# Substitutions in a minibinder against an MJ1316 domain protein

The target is the MJ1316 RNA cyclic group end recognition domain-containing protein from the TACK group.

Target sequence: MKKAKVGSLVKNNTIAGILNKIKWSGEDLRSYAIVVVDRVSPTGIKEIPLSNNIAIKKDRLVVNEKVVIPIHRVVAVKKDGEVIWSRKTV

Starting minibinder sequence: SKKRRLRYFNFLVKLLKKVNDKFMDGSSKEETKNAMVKDTRKIGVSKSKAERVVEKMMKFIIENAGIEEEYVSEKKILKLLKKLVDILAN

A model of the two together, with the target as the first chain:
């Protein structure tokens, strides 16, 4: 059998990948929250509960079909109040 | 035959890329499954075989999402693709 070259077909470890995994796995979305940078808030960050009203794209979140948040503004993902992923800070 | 198995392999490489692109772009799991099953049936395989192949691809993508490595290893992908060729050929 002549083997075709297999390049890198599956890219992983992006915020879109982590969040879409939660949605595709059938997990309870109410357990999860997304932490984003929000310069308007007193703390500079905002927690957004994960829900079906958040569309997760490669480069952005779309909340309630209206508010667009660039995905690089996501700094952490929480499950049941505990950080399960955070952006690397150097 | 070798030719048929190679044709299936090349198709599956393209299919895996499509499923991964849909996953990373936040597409609906059910819509993705239905579309990819339809595409797979176009090569002349039964609905049952097409469903088994697509479901295994989606499970593979889910299981490997969120890994710290940039890409899923070629060895892992080739192992999956060989199993899927066997499903289509038998």
């Amino acid at each position: 059998m002549k083997k075709a070259k297999v390049g890198s077909l599956v890219k992983n470890n992006t915020i879109a990948g982590i969040l879409n995994k939660i949605k595709w796995s059938g997990e309870d979305l109410r357990s999860y929250a997304i932490v984003v940078v929000d310069r308007v808030s007193p703390t500079g960050i905002k927690e957004i509960p994960l829900s079906n009203n958040i569309a997760i794209k490669k480069d952005r979140l779309v909340v309630n079909e209206k508010v667009v948040i660039p995905i690089h503004r996501v700094v952490a993902v929480k499950k049941d109040g505990e950080v399960i992923w955070s952006r690397k800070t150097v | 035959s070798k030719k048929r198995r190679l044709r299936y392999f090349n198709f599956l490489v393209k299919l895996l890329k499509k499923v991964n692109d849909k996953f990373m772009d936040g597409s609906s799991k059910e819509e993705t499954k239905n579309a990819m099953v339809k595409d797979t049936r176009k090569i002349g395989v039964s609905k049952s075989k097409a469903e088994r192949v697509v479901e295994k691809m989606m499970k593979f993508i889910i299981e490997n999402a969120g890994i710290e490595e940039e890409y899923v290893s070629e060895k892992k992908i080739l192992k999956l693709l060989k199993k899927l060729v066997d499903i289509l050929a038998n």

All structures and binding effects described here are computed by a model rather than measured.

## S28M

The S28M variant is less likely to bind than the starting design, by the model. Ser28, in the loop after the binder's first helix, only grazes the target's Trp24. With methionine there, the model cannot place the binder reliably, so no new contacts explain the loss. The starting design remains the template.

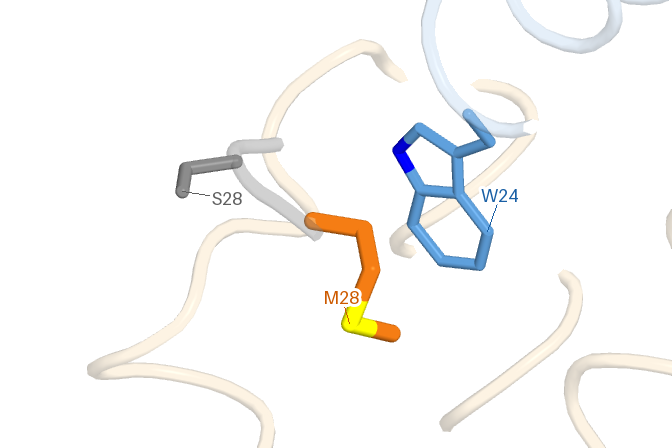
S28M near target Trp24, with the variant laid onto the earlier pose, the old side chain in gray, the new one in orange and target residues in blue. Dashes in these pictures mark polar contacts in a single prediction; some don't hold up in repeat predictions, and the text doesn't count them.

## S27E

S27E brings a predicted gain and becomes the template. In the same loop, serine and glutamate both hydrogen-bond to target Trp24 through their backbone, while the binder's Asp25 gains a backbone hydrogen bond to target Lys57. Glutamate finds no partner of its own, so the benefit may come from how the loop sits.

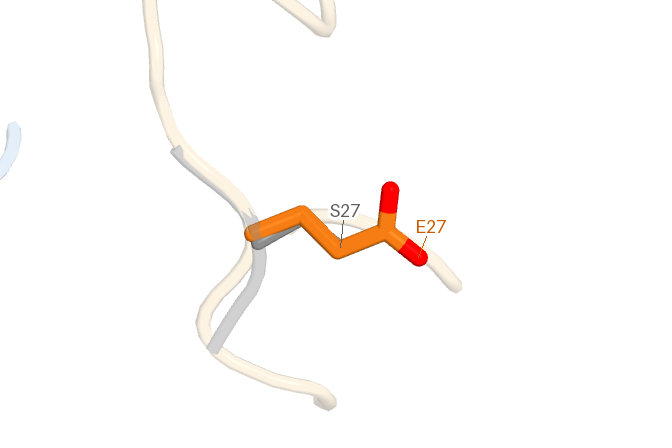
S27E, with no target residue close enough to be drawn.

## M24Q/K59Q

This pair scores above the template and is carried forward. Met24, in the binder's first helix, rests against target Asn13, Ala16, Gly17 and Lys58. Gln24 trades that packing for a hydrogen bond between its backbone and that of Lys58. Position 59, in the third helix, makes no lasting target contact with either residue. Gln24 is the likelier contributor, though the pair does not separate the effects.

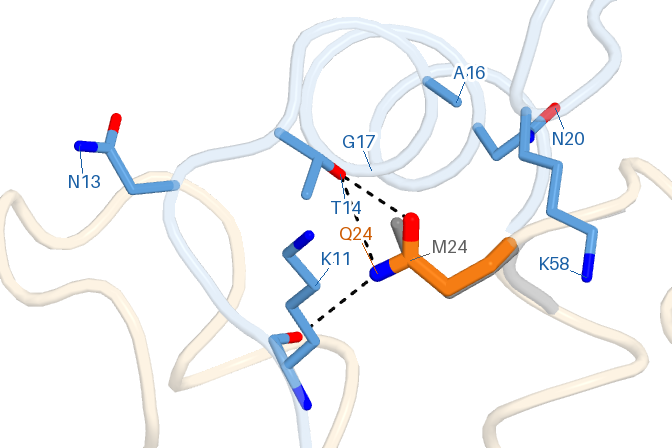
M24Q among target Lys11, Asn13, Thr14, Ala16, Gly17, Asn20 and Lys58.

## E68N

E68N is predicted to be harmful and is dropped. Glu68, in the loop after the binder's third helix, has no consistent partner in this template, and asparagine only brushes target Asn13. Farther away, the binder's Val13, Leu16 and Asn20 lose their packing against target Leu9 and Val10. The local contacts do not explain why.

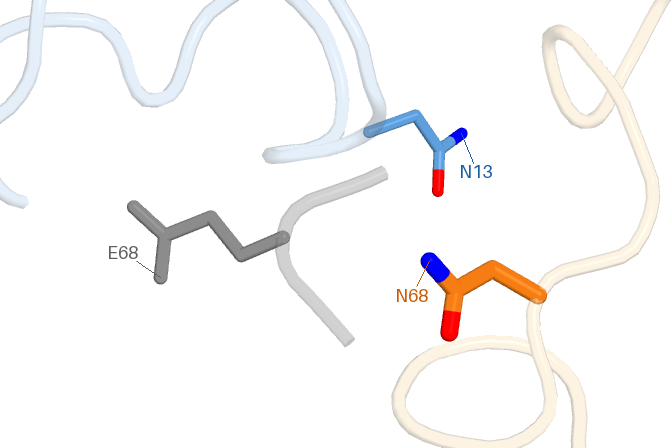
E68N beside target Asn13, with the old binder laid onto the new pose.

## E74N

The model gives E74N a predicted loss, so Glu74 stays. From the binder's fourth helix, glutamate lies against target Val6 and Gly7, whereas the shorter, neutral asparagine holds neither. The pose shifts, and the first helix loses packing against target Leu9 and Val10. Glu74 may help anchor this end of the interface.

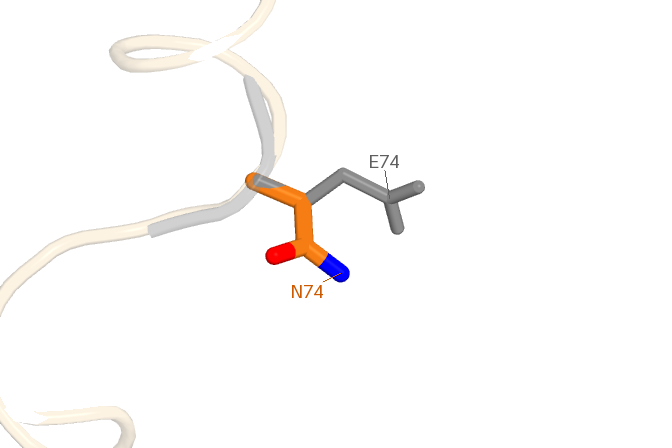
E74N, with the old binder laid onto the new pose and no target residue close enough to be drawn.

## D25Y

D25Y scores below the template and is set aside. Asp25 ends the binder's first helix, in light contact with target Ile56, Lys57 and Lys58. Tyrosine leans against Lys58, and the binder's Gln24 gains a backbone hydrogen bond to target Asn20. These additions may not make up for removing a negative charge near the lysines.

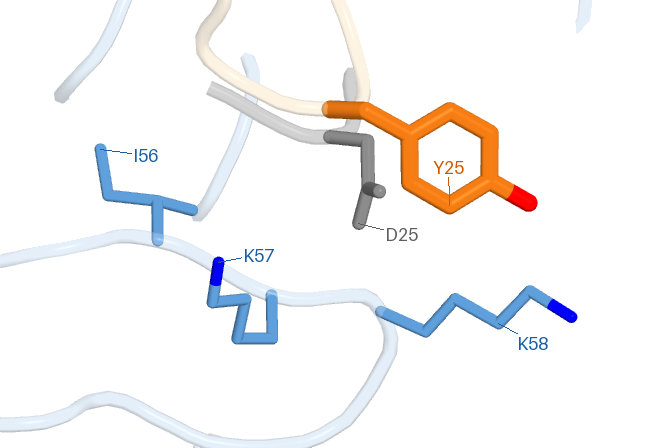
D25Y beside target Ile56, Lys57 and Lys58.

## E70L

With E70L, the binder is less likely to bind, by the model, and the template is unchanged. Both residues at this loop position touch target Lys11 and form a backbone hydrogen bond with the backbone of target Asn12. The contacts therefore do not explain the loss, although an acid plausibly suits the neighboring lysine better than leucine does.

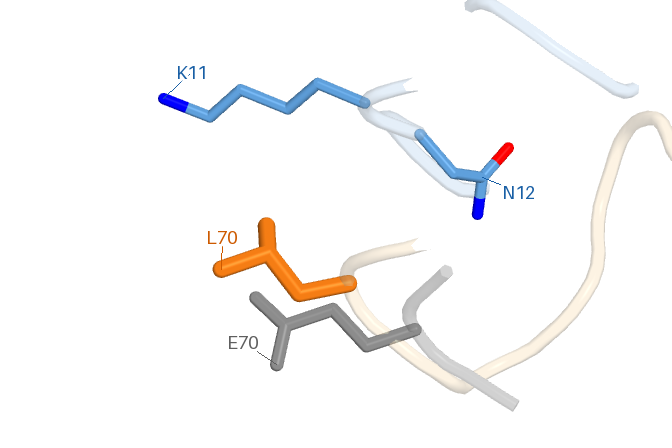
E70L next to target Lys11 and Asn12.

## Q24W/A65Q

These substitutions together produce a large predicted loss and are discarded. In the template, the binder's Gln24 bonds to the backbone of target Lys58, and Ala65, just past the third helix, fits against target Gly17 and Lys21. The variant has no dependable pose. Both replacements add bulk where the chains meet closely, so either could be responsible.

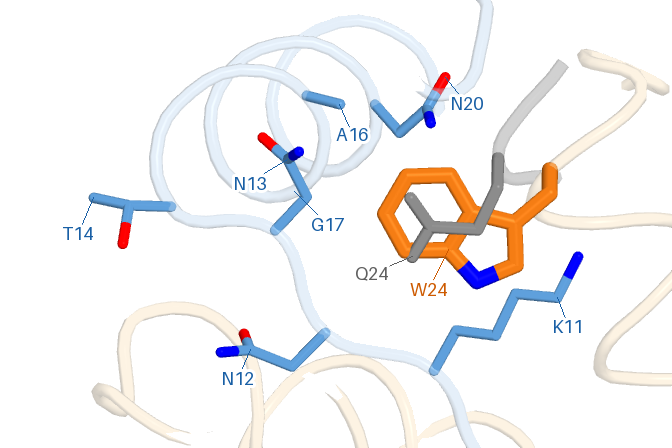
Q24W among target Lys11, Asn12, Asn13, Thr14, Ala16, Gly17 and Asn20.

## N64D/E74D

N64D/E74D scores far below the template, which stays as it is. At the end of the binder's third helix, Asp64 gives up the faint contact that Asn64 has with target Asn12, and nearby Ile67 loses its backbone hydrogen bond to that residue. Asp74 still touches target Val6 and hydrogen-bonds to the backbone of target Gly7. A disturbed loop or a shorter acid could each contribute.

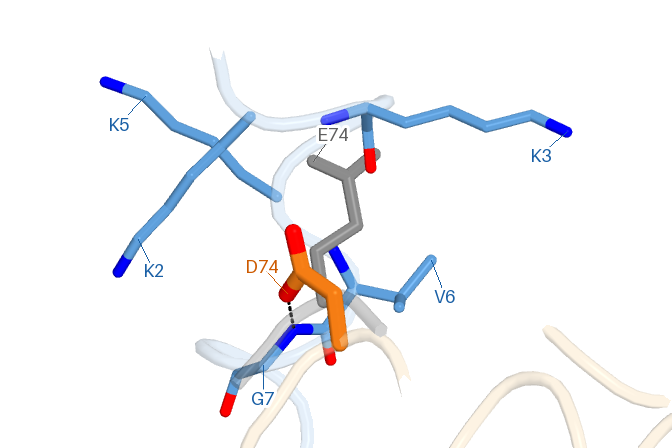
E74D near target Lys2, Lys3, Lys5, Val6 and Gly7.

## I67T

I67T is predicted to be helpful and becomes the new template. Ile67, in the loop after the binder's third helix, lies against target Asn12 and hydrogen-bonds to it through the backbone. Threonine keeps that bond, adds a side-chain hydrogen bond to Asn12 and makes a backbone bond to target Thr14. Its hydroxyl seems better matched to this polar patch than isoleucine's hydrocarbon.

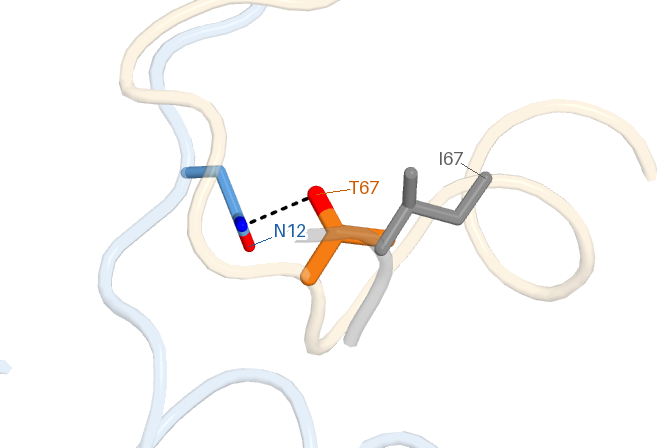
I67T beside target Asn12.

## A65R

A65R is far less likely to bind, by the model, and is not kept. The binder's Ala65 nestles against target Gly17 and Lys21, but with arginine the model finds no convincing arrangement. A long, positive side chain probably fits poorly in a tight space beside a lysine. Crowding here would also be consistent with the earlier variant containing A65Q.

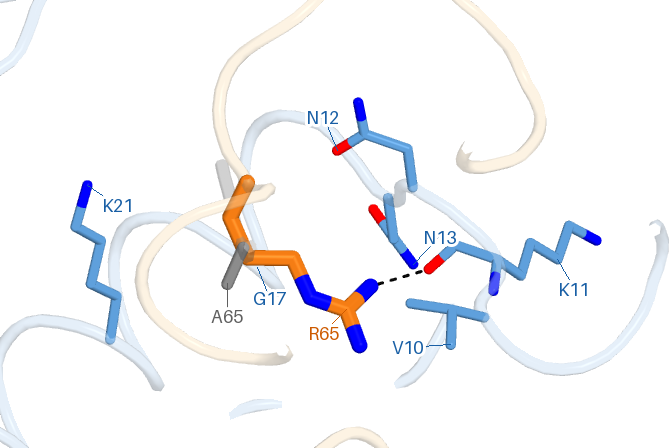
A65R near target Val10, Lys11, Asn12, Asn13, Gly17 and Lys21.

## F23K

A large predicted loss follows from F23K, so Phe23 stays. Its ring, on the binder's first helix, covers target Gly17, Asn20, Lys21 and Trp24. Lysine keeps the backbone bond to Asn20, touches Asn20 and Trp24, and bonds to the backbone of target Lys11, but leaves Gly17 and Lys21. The binder's Asn20 and Gln24 both lose their bonds to that Lys11 backbone. A flexible, charged chain appears to be a poor replacement for the flat ring.

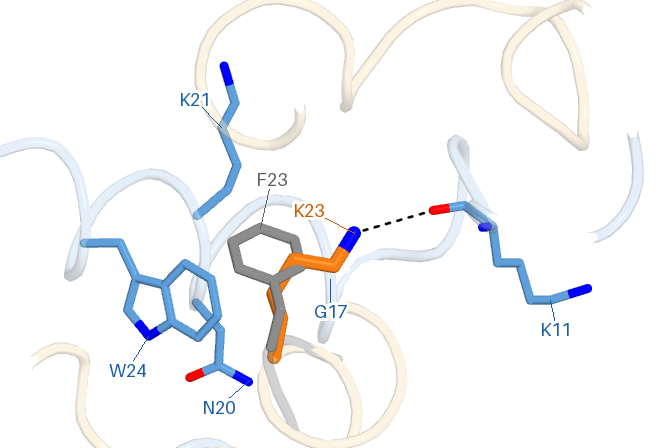
F23K among target Lys11, Gly17, Asn20, Lys21 and Trp24.

## F23V

F23V is predicted to be very harmful and is dropped. Valine retains the backbone bond to target Asn20 and contacts with Asn20, Lys21 and Trp24, but no longer reaches Gly17. Next door, the binder's Gln24 loses its hold on target Asn13 and bonds to target Thr14. Hydrophobic character alone seems insufficient, perhaps because the ring's size also helps position the helix.

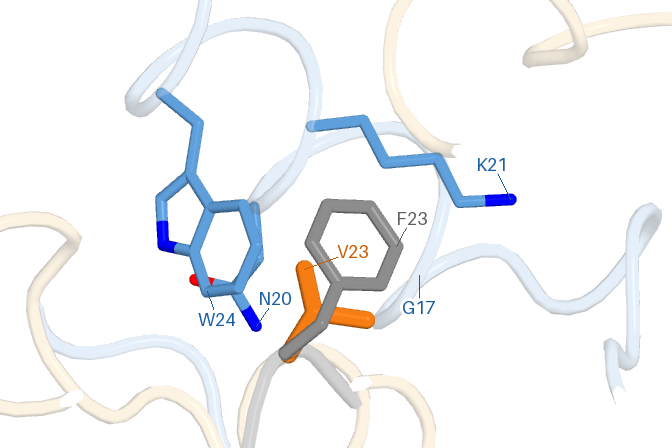
F23V against target Gly17, Asn20, Lys21 and Trp24.

## Q24R

The Q24R variant scores far below the template and is not carried forward. In this template, the binder's Gln24 hydrogen-bonds to the backbones of target Lys11, Asn13 and Lys58, and to the Asn13 side chain. Arginine loses that network and puts its positive charge close to Lys11. The binder's Asp25 and Gly26 also lose backbone bonds to target Lys57 and Ile56. A new salt bridge from binder Glu68 to target Lys88 evidently does not compensate.

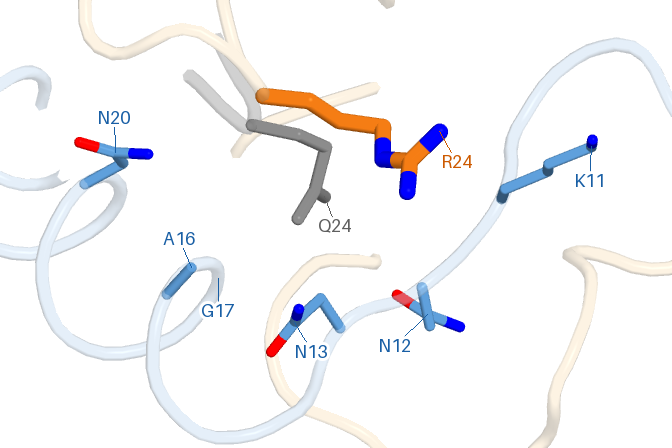
Q24R among target Lys11, Asn12, Asn13, Ala16, Gly17 and Asn20.

## K29L

K29L leaves the binder much less likely to bind, by the model, so lysine is retained. Lys29, in the binder's second helix, both lies along target Trp24 and hydrogen-bonds to its backbone. Leucine preserves the packing but has no side-chain donor. This suggests that lysine's polar tip matters, even beside an aromatic residue.

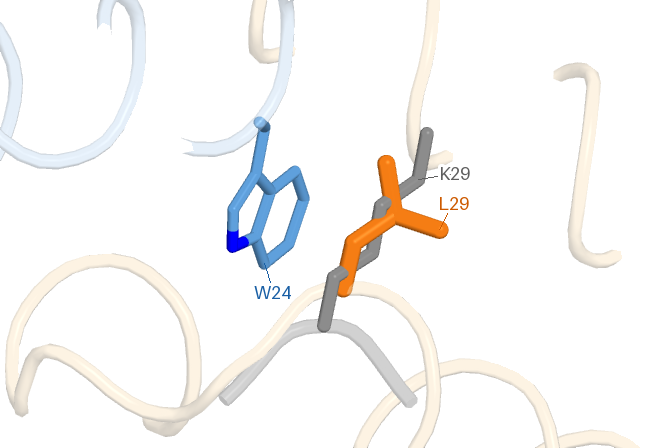
K29L beside target Trp24.

## E68D/E69N

This pair of loop substitutions gives a predicted loss, leaving the template in place. The binder's Glu68 now hydrogen-bonds to target Trp85, whereas the shorter aspartate only skims Trp85, Asn12, Thr14 and Lys88. Asn69 keeps Glu69's backbone bond to target Asn12. Binder Glu70 gains a salt bridge with target Lys11, but binder Asp25 loses its bond to target Lys57. Reduced reach at position 68 is one possible cause, though it is not isolated.

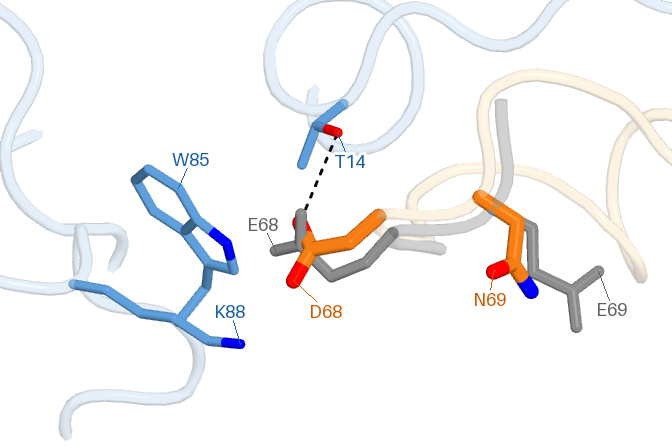
E68D/E69N near target Thr14, Trp85 and Lys88.

## D25Y with Thr67 present

On the current template, D25Y is predicted to be strongly harmful and is dropped. Tyrosine again rests against target Lys58, and Asp25's backbone bond to target Lys57 disappears. The binder's Gln24 loses its bonds to target Asn13, and binder Asn20 shifts its bond from the backbone of target Lys11 to that of Leu9. The bulky, uncharged ring may unsettle the surrounding polar network.

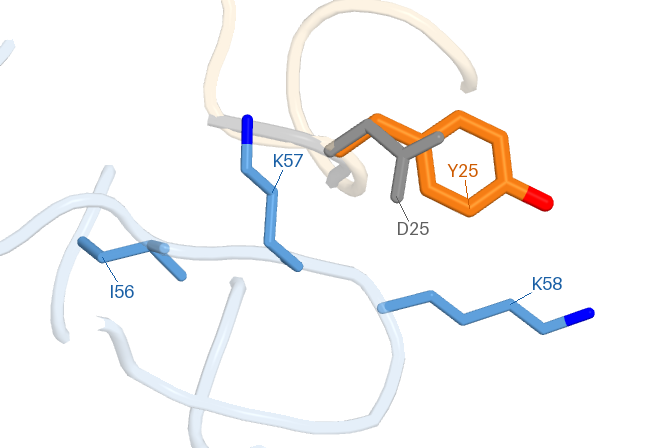
D25Y in the Thr67 template, beside target Ile56, Lys57 and Lys58.

## F23L

F23L scores far below the template and is not adopted. Where the binder's Phe23 spans target Gly17, Asn20, Lys21 and Trp24, leucine yields no trustworthy pose from which to read contacts. Together with lysine and valine, it suggests that this surface prefers a broad aromatic ring.

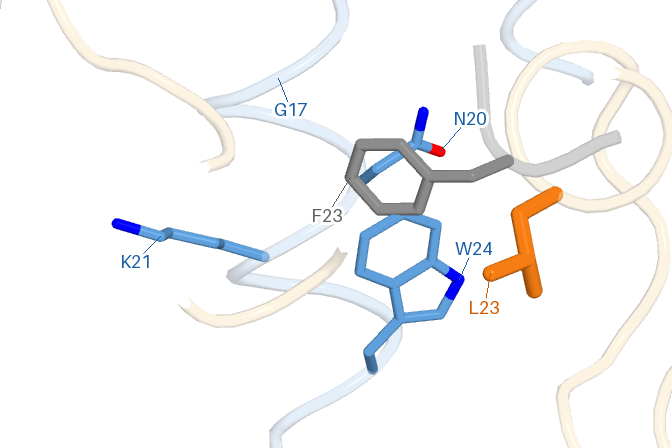
F23L near target Gly17, Asn20, Lys21 and Trp24.

## The final design

The best design carries M24Q/S27E/K59Q/I67T. It scores far above the starting design, and the model is confident in its interface.

Final sequence: SKKRRLRYFNFLVKLLKKVNDKFQDGESKEETKNAMVKDTRKIGVSKSKAERVVEKMMQFIIENAGTEEEYVSEKKILKLLKKLVDILAN

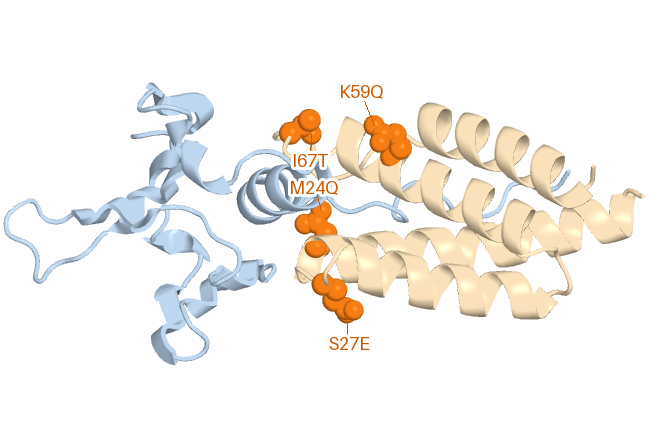
The whole final complex, with the target in pale blue, the binder in pale orange and the side chains that differ from the start as orange spheres.

## What this target wants from a binder

The predictions favor close packing against the target helix that carries Gly17, Lys21 and Trp24. On the binder, that means phenylalanine at position 23, a small alanine at 65 and a lysine at 29 that reaches the Trp24 backbone. Binder Thr32, Met58 and Ile62 also surround this tryptophan, though they are untested.

Around target Lys11 to Thr14, the model favors neutral hydrogen-bonding side chains, namely binder Gln24 and Thr67. Backbone bonds extend the interface, from binder positions 24 to 26 to target Ile56 through Lys58, and from the loop spanning binder positions 66 to 72 to target Val10, Asn12 and Thr14.

The target's Val6, Leu9 and Val10 meet hydrophobic side chains from binder Val13, Leu16, Val72, Ile77 and Leu78, also untested. Acids are preferred over the alternatives tried at binder positions 25, 27, 68, 70 and 74. In the final model, Glu68 reaches target Trp85 and Glu74 forms a salt bridge with target Lys3.

The predictions argue against replacing the ring at binder position 23 with an aliphatic or charged chain, placing arginine near the target's lysines at 24 or 65, and shortening the glutamates at 68 and 74. They also disfavor swapping the polar residues at 25, 28, 29 and 70 for more hydrophobic ones, even where packing is preserved or added.